The target was a DNA primase/polymerase from Enterococcaceae.

Target sequence: MANNYQAATELQKSGWSIYPLSPGTKIPIKGSSGWNDATNDSNQINEWWTEDATRNIGLMLEDHQMVVVDLDQHSETRNGVENYKKLASMYDPFPSTYTEITPGKGIHFFFKIPDGVIIQQETGAFADIFGRDDKGKSLSGIDIITKGVPIAPTMIISRSVGRAYEPIENVSLNNIAPAPDWLVNLLLKKPQEIKTQYRPVAKTGTAKKLDMIVQGAGEGSRNDHLTKLCGWLLWHGVDNQTLAELIYTANAYNEPPLKDKEVNQIIRSMIKKDLRGKAHGS

Starting minibinder sequence: MKDKILEILGLDEEEVMEDVPLNFEDPWDFPESLKEYLKVLRDKGEISEEQYEKKSELLTIAMEMYMNNGSADVLDKEEVLEEYEKRAQ

A model of the two together, with the target as the first chain:
């Protein structure tokens, strides 16, 4: 695996906030919160790559007011490079900007977002233009990344073959163009209503359980999801009224929600189980 | 996340739990536990070394997708398989 210590140090000195990824992958390092841990602090960056110089590098985007347009080559029917050419024909080609070729032979275009504008991260952007398949999956092959992204010289190892993110010729992170107006306008489909801040988290067990309240589950998992949440709430001593309100809230996020009869059966069964456990092995 | 990852790997939760405890409370322990189960299957001869290596990489790709988006909604078996095949090219 490649040594990335010097690259991380150069990014830090150039004013970038970065975060470590596990070697050979784009998984944030164990126990970390991914882009939420990104920093420009030289001591922290030196510690991360001294501990393991083969760690890959993620670049913070959101705090630098940046977006990455990711052109991915999934298949002939979902080819982001070809669909970009259609967008460029409809509007304008992208201006020259910092650009990387990805390990999968896709393209990352880096752009500055106008001050005061918020663009949300989106997998399969422009589905209204390129359509969706039978399962509702966007046919665009184009993603919009606004949180964090792997950056050169990050290397992905698959079956003993390393492939890196590589800048194209004659580009630099010092030359990031403003996003074209047509791109910004297309991505601003509706008024912003910020409901949650996303972050990848090394979560406490308590945080994982609290998050279950709004995660929801699909068919085949809904009962188990509510049962686990219910047991955890009872173990922590919530009263029955609080339990019922939280479990019904959680069921509203299931797809589709379980019927009230089944939710009530879960609640009653778990209360009965909890009372037996407290009577026998407190 | 759990159900989608098990689907991607073609694994049955009950069969996994007979041999390896699943820890849903730690996103770092859950994939490690699944790798241990895959080793058990290989050691029993129920999957080949090649199948073990493929399923292990599918797990890595799925965890990359999950952790970089923070949502199980991005986990799709077809997309994980497409990424796996793309990395072979």
């Amino acid at each position: 695996m490649a040594n990335n210590y010097q690259a991380a140090t150069e990014l830090q000195k150039s004013g970038w906030s970065i975060y470590p990824l596990s070697p050979g992958t784009k998984i944030p390092i164990k126990g970390s919160s991914g882009w939420n841990d990104a920093t420009n602090d030289s001591n922290q960056i030196n510690e991360w790559w001294t501990e393991d110089a083969t760690r890959n590098i993620g670049l913070m985007l959101e705090d630098h007011q940046m977006v990455v347009v990711d052109l991915d080559q999934h298949s002939e029917t979902r080819n982001g490079v070809e669909n970009y050419k259609k967008l460029a024909s409809m509007y304008d080609p992208f201006p020259s900007t910092y650009t990387e070729i990805t390990p999968g032979k896709g393209i990352h275009f880096f752009f500055k977002i106008p001050d005061g504008v918020i663009i949300q991260q989106e997998t399969g952007a422009f589905a209204d233009i390129f359509g969706r398949d039978d399962k509702g999956k966007s046919l665009s092959g184009i993603d919009i990344i606004t949180k964090g992204v792997p950056i050169a010289p990050t290397m992905i190892i698959s079956r003993s073959v390393g492939r890196a993110y590589e800048p194209i010729e004659n580009v630099s992170l010092n030359n990031i163009a403003p996003a074209p107006d047509w791109l910004v306008n297309l991505l601003l489909k509706k008024p912003q209503e910020i409901k949650t801040q996303y972050r990848p988290v090394a979560k406490t067990g308590t945080a994982k359980k609290l998050d279950m309240i709004v995660q929801g589950a699909g068919e085949g998992s809904r009962n188990d999801h509510l049962t686990k949440l219910c047991g955890w709430l009872l173990w922590h001593g919530v009263d029955n009224q609080t339990l019922a309100e939280l479990i019904y809230t959680a069921n509203a996020y299931n797809e589709p929600p379980l019927k009230d009869k089944e939710v009530n059966q879960i609640i009653r069964s778990m209360i009965k189980k909890d009372l037996r456990g407290k009577a026998h092995g407190s | 996340m759990k159900d989608k990852i098990l689907e991607i790997l073609g694994l049955d939760e009950e069969e996994v739990m007979e041999d390896v405890p699943l820890n849903f409370e730690d996103p770092w322990d859950f994939p490690e536990s699944l790798k241990e189960y895959l080793k058990v299957l290989r050691d029993k001869g129920e999957i080949s070394e090649e199948q073990y290596e493929k399923k292990s990489e599918l797990l890595t790709i799925a965890m990359e997708m999950y952790m970089n988006n923070g949502s199980a909604d991005v986990l799709d078996k077809e997309e994980v398989l497409e990424e796996y095949e793309k990395r072979a090219q």

All structures and binding outcomes described here were computed, not measured.

## Mutant 1

Changing glutamate 13 to histidine and glutamate 82 to aspartate left predicted recognition of the target essentially unaltered. Position 13 had no steady target contact in either form. In helix 5, the shorter Asp82 lost a hydrogen bond to target His74 and a salt bridge to target Arg78, and the binder shifted. Those contacts appeared dispensable, but neither change was kept.

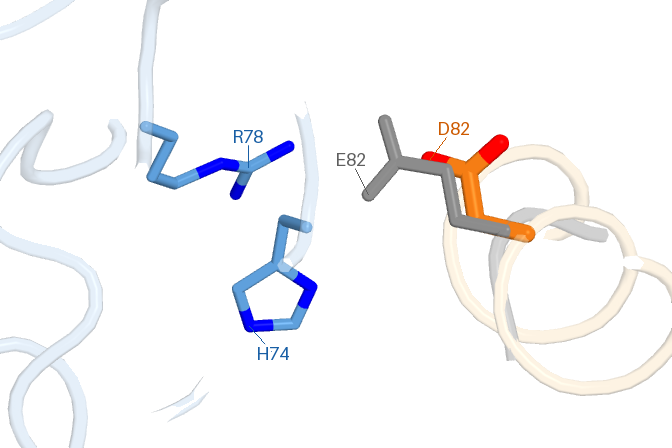
Glutamate 82 to aspartate, with the old side chain gray, the new one orange, and target His74 and Arg78 blue. Dashes in these pictures mark polar contacts in a single prediction; some don't hold up in repeat predictions, and the text doesn't count them.

## Mutant 2

The consequence of glutamate 32 to methionine with glutamate 78 to arginine was a large loss in predicted complex formation. The glutamates had formed salt bridges with target Lys30 and Lys137, respectively, and the mutant could not be placed reliably. Losing either charge pair could have been responsible.

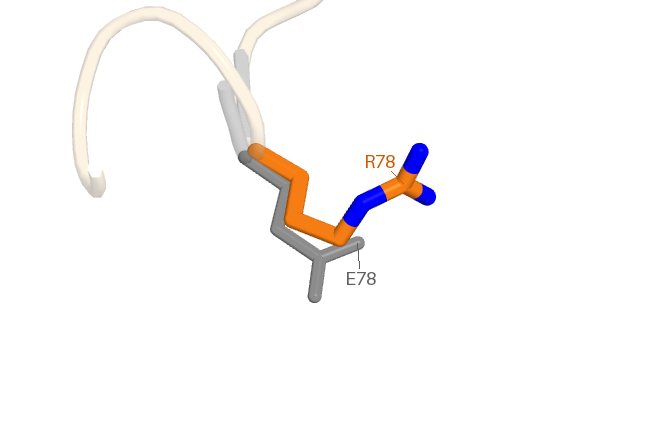
Glutamate 78 to arginine, with no target residue near enough to draw.

## Mutant 3

Carrying glutamate 25 to tryptophan, the binder was severely impaired in predicted binding relative to the starting design. Glu25, in a loop, had rested against target Lys209. No dependable complex emerged, perhaps because a bulky, uncharged ring suited that lysine poorly.

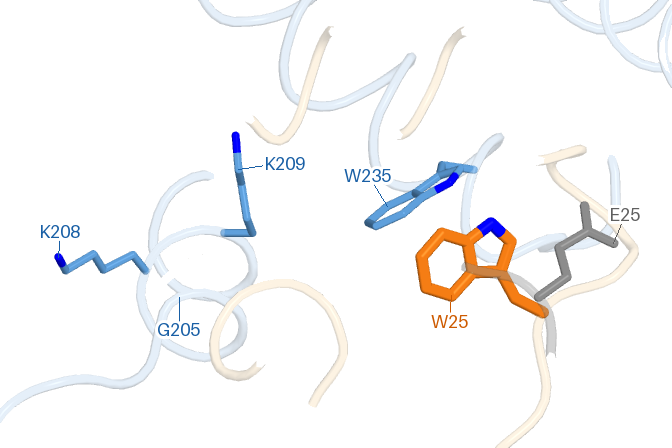
Glutamate 25 to tryptophan, with target Gly205, Lys208, Lys209 and Trp235.

## Mutant 4

When aspartate 3 was changed to glycine and glutamate 64 to lysine, predicted binding fell sharply and the binder's placement became uncertain. Asp3 had no steady target contact, whereas Glu64, in helix 4, had lain against target Lys26 and Ile27 and hydrogen-bonded to the Lys26 backbone. A lysine side chain cannot accept that bond, a likely cause, although glycine may also have destabilized helix 1.

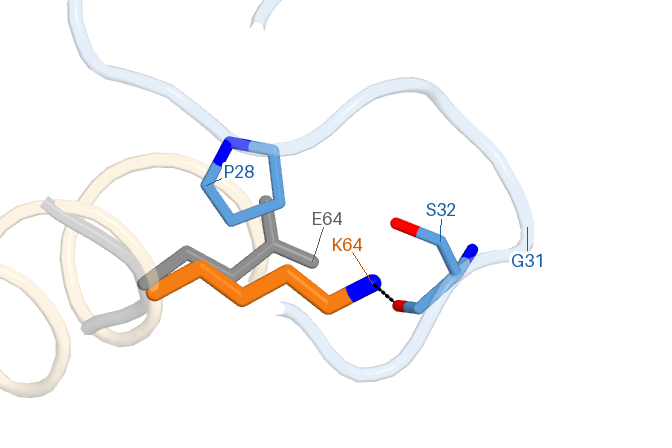
Glutamate 64 to lysine, with target Pro28, Gly31 and Ser32.

## Mutant 5

Changing glutamate 64 to aspartate made predicted recognition deteriorate greatly, leaving no well-defined complex. The charge was preserved and the side chain was just one carbon shorter. This suggested that reaching the backbone of target Lys26, and fitting against Lys26 and Ile27, required glutamate's length.

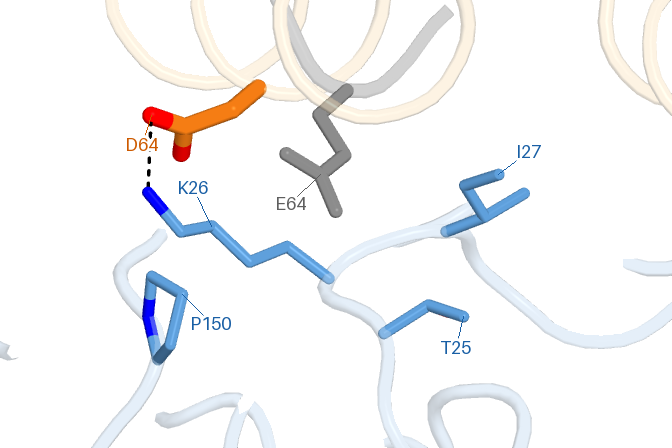
Glutamate 64 to aspartate, with target Thr25, Lys26, Ile27 and Pro150.

## Mutant 6

For aspartate 76 to leucine with glutamate 82 to lysine, the result was a large loss in modelled binding, with no reliable bound arrangement. The loop residue Asp76 had paired with target Lys137, and Glu82 with target Arg78 and His74. Since mutant 1 had tolerated losing the Glu82 contacts, the likelier causes were the missing Asp76 salt bridge or a new positive charge near Arg78.

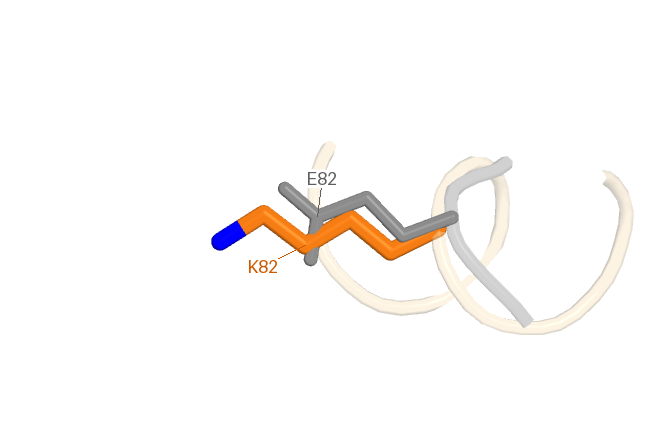
Glutamate 82 to lysine, with no target residue within drawing range.

## Mutant 7

Bearing glutamate 32 to alanine and tyrosine 84 to phenylalanine, the binder was predicted to bind far less well, and its position was unresolved. Alanine could not form the salt bridge to target Lys30. Tyr84 had met target Arg159 through packing and through backbone and side-chain hydrogen bonds, and phenylalanine kept the ring but lacked the hydroxyl. The two effects could not be separated.

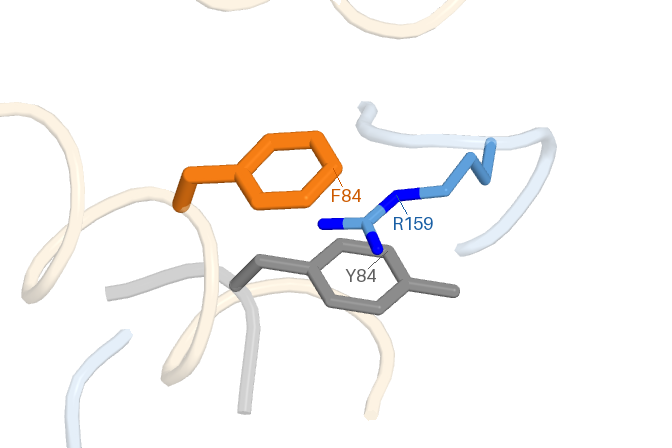
Tyrosine 84 to phenylalanine, with target Arg159.

## Mutant 8

When lysine 86 was changed to glutamate, predicted binding stayed about level. This helix 5 position exchanged a salt bridge with target Asp72 for contact with target His74. The binder shifted, and its Glu83 no longer sat near the like-charged Asp72, which may have offset the lost bridge. The starting design remained the best so far.

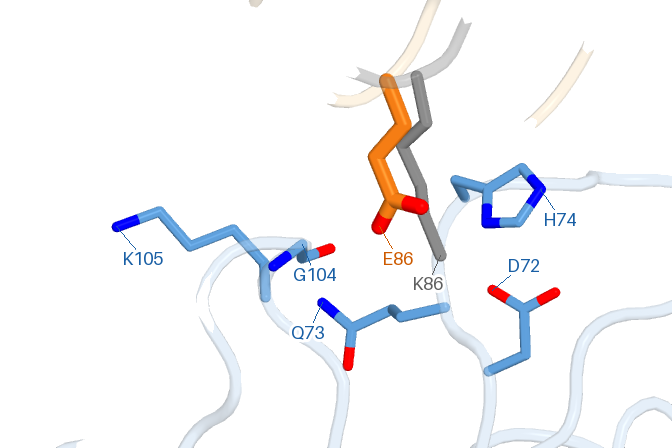
Lysine 86 to glutamate, with target residues including Asp72 and His74.

## Mutant 9

With glutamate 25 changed to leucine and glutamate 78 to lysine, predicted recognition deteriorated severely, and no trustworthy complex was obtained. Glu25 had touched target Lys209, and Glu78 had paired with target Lys137. As in mutants 2 and 3, removing acids beside target lysines was a plausible cause, though neither change was isolated.

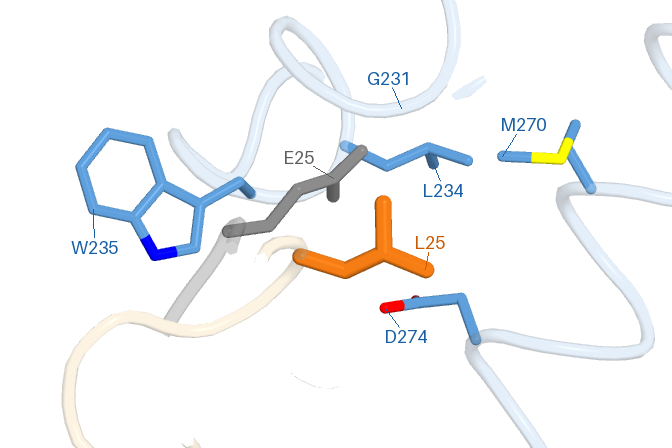
Glutamate 25 to leucine, overlaid in the new pose, with target residues including Leu234, Trp235 and Met270.

## Mutant 10

The effect of glutamate 32 to methionine alone was a large loss in predicted complex formation. Methionine offered similar length but no charge to pair with target Lys30, and the binder found no convincing position. This helix 3 salt bridge therefore appeared to be an anchor, and the change would have sufficed to explain mutant 2.

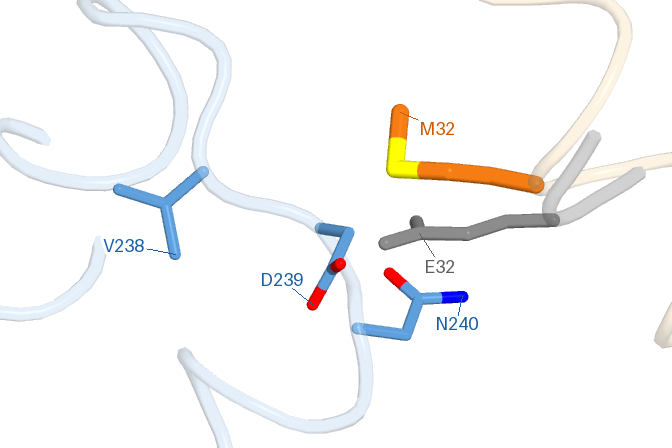
Glutamate 32 to methionine, overlaid in the new pose, with target Val238, Asp239 and Asn240.

## Mutant 11

Carrying methionine 67 to phenylalanine and lysine 86 to serine, the binder was improved in predicted binding. In helix 4, Met67 had touched only target Pro28, whereas Phe67 also reached Ile27, plausibly because a broad ring covered this nonpolar patch better. Ser86 lay against target His74 in place of the salt bridge to Asp72. As the binder shifted, its Glu78 gained a salt bridge to target Arg78 and its Asn68 lost a hydrogen bond to the target Lys26 backbone. Neither change could be credited alone, and both were carried forward in the new best design so far.

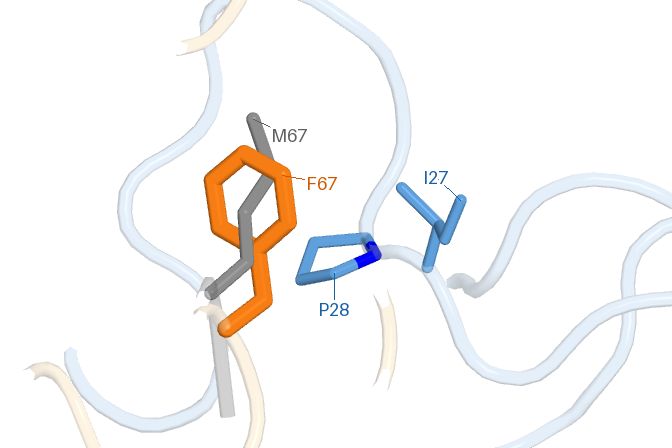
Methionine 67 to phenylalanine, with target Ile27 and Pro28.

## Mutant 12

When glutamate 79 was changed to serine, predicted binding stayed close to that of mutant 11. Packing against target Lys137 gave way to a hydrogen bond with the same residue, apparently an even trade for this helix 5 position. The change was not kept.

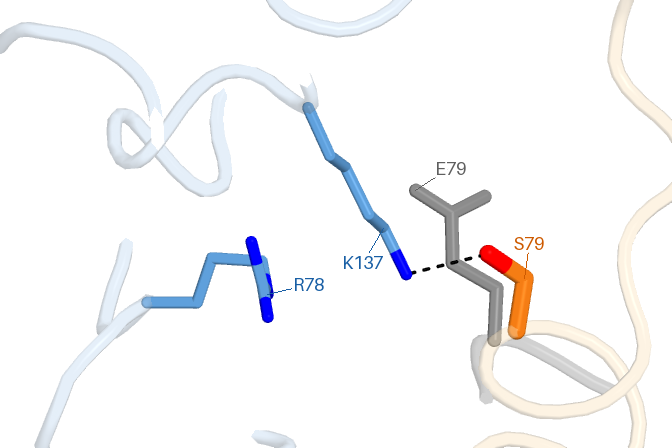
Glutamate 79 to serine, with target Arg78 and Lys137.

## Mutant 13

Changing glutamate 32 to methionine and glutamate 79 to glutamine greatly worsened predicted recognition and left the binding mode undetermined. Glu79, which had rested on target Lys137, had already tolerated losing its charge. The missing salt bridge from Glu32 to target Lys30 was thus the probable cause, as in mutant 10.

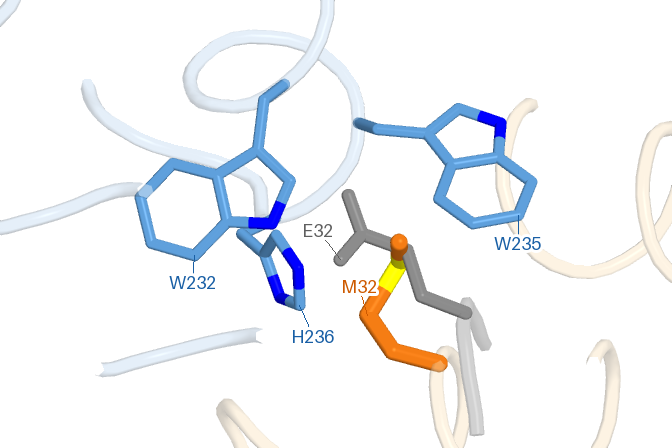
Glutamate 32 to methionine, overlaid in the new pose, with target Trp232, Trp235 and His236.

## Mutant 14

Glutamate 79 to aspartate with serine 86 to lysine made no clear difference to predicted complex formation. Asp79 formed salt bridges with target Arg78 and Lys137, while Lys86 left target His74 to pair with Asp72 again. The binder shifted, and among other rearrangements its Glu78 exchanged target Arg78 for Lys135 and its Asn69 lost a hydrogen bond to target Gln121. Together with mutant 8, this hinted that position 86 mattered less than Phe67 in the earlier gain. Mutant 11 remained the best design so far.

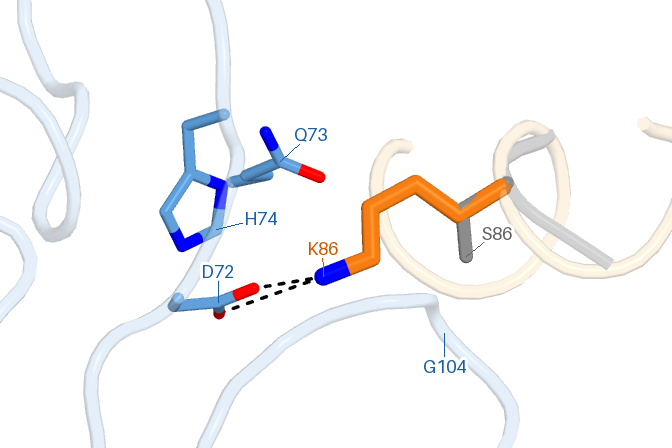
Serine 86 to lysine, overlaid in the new pose, with target Asp72, Gln73, His74 and Gly104.

## Mutant 15

Carrying asparagine 68 to methionine, the binder surpassed the best design so far in predicted binding. Asn68, in helix 4, had contributed only a hydrogen bond from its backbone to target Gln121. Met68 kept that bond and also settled against Ile145, Val149 and Pro150 in the target's strands. Its flexible, nonpolar side chain probably buried a hydrophobic surface that asparagine had left unused. The change was carried forward.

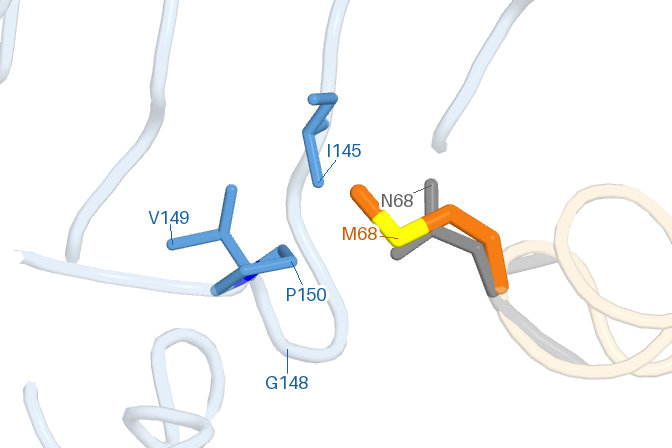
Asparagine 68 to methionine, overlaid in the new pose, with target Ile145, Gly148, Val149 and Pro150.

## Mutant 16

When glutamate 7 was changed to lysine and glutamate 32 to aspartate, predicted binding held about steady relative to mutant 15. Position 7 had no steady target contact before or after. Asp32 lost the packing against target Lys30 but kept the salt bridge, and binder Asp76 gained packing against target Lys137. Charge thus seemed to matter more than length at position 32. Neither change was kept.

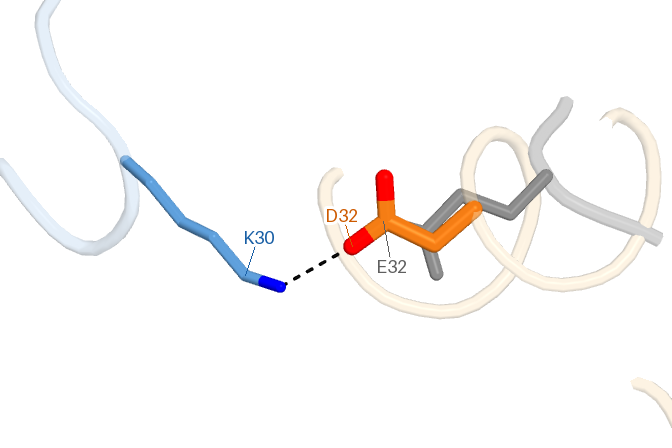
Glutamate 32 to aspartate, with target Lys30.

## Final design and target preferences

The best design overall was mutant 15, which combined methionine 67 to phenylalanine, asparagine 68 to methionine and lysine 86 to serine. It was predicted to bind far better than the starting design, with a confidently modelled interface.

Final sequence: MKDKILEILGLDEEEVMEDVPLNFEDPWDFPESLKEYLKVLRDKGEISEEQYEKKSELLTIAMEMYFMNGSADVLDKEEVLEEYESRAQ

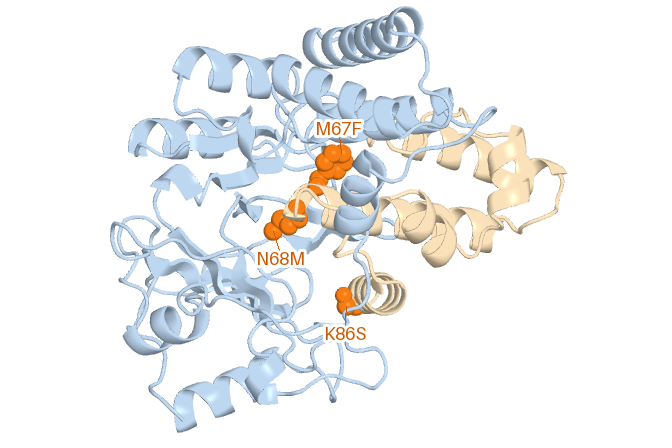
The final complex, with the target pale blue, the binder pale orange and the side chains that differ from the start as orange spheres.

The predictions favored nonpolar side chains on helix 4: methionine at binder position 68 against target Ile145, Val149 and Pro150 and, less certainly, phenylalanine at 67 over target Ile27 and Pro28. They also favored two acidic anchors, glutamate at 64 for the target Lys26 backbone and either glutamate or aspartate at 32 for target Lys30. Binder Trp28 lay along target residues 27 to 31, and binder Glu57 engaged target Ser158 and Arg159, but neither was varied. Binder positions 79 and 86 were permissive, and 82 accepted aspartate.

The predictions argued against shortening Glu64, neutralizing position 32 or placing tryptophan at 25, although Glu25 had no steady contact in the final complex to explain that sensitivity. On the weaker evidence of paired changes, they also favored keeping Tyr84 against target Arg159, keeping acids at 76, 78 and 82, and avoiding positive charges opposite target Arg78 and Lys137.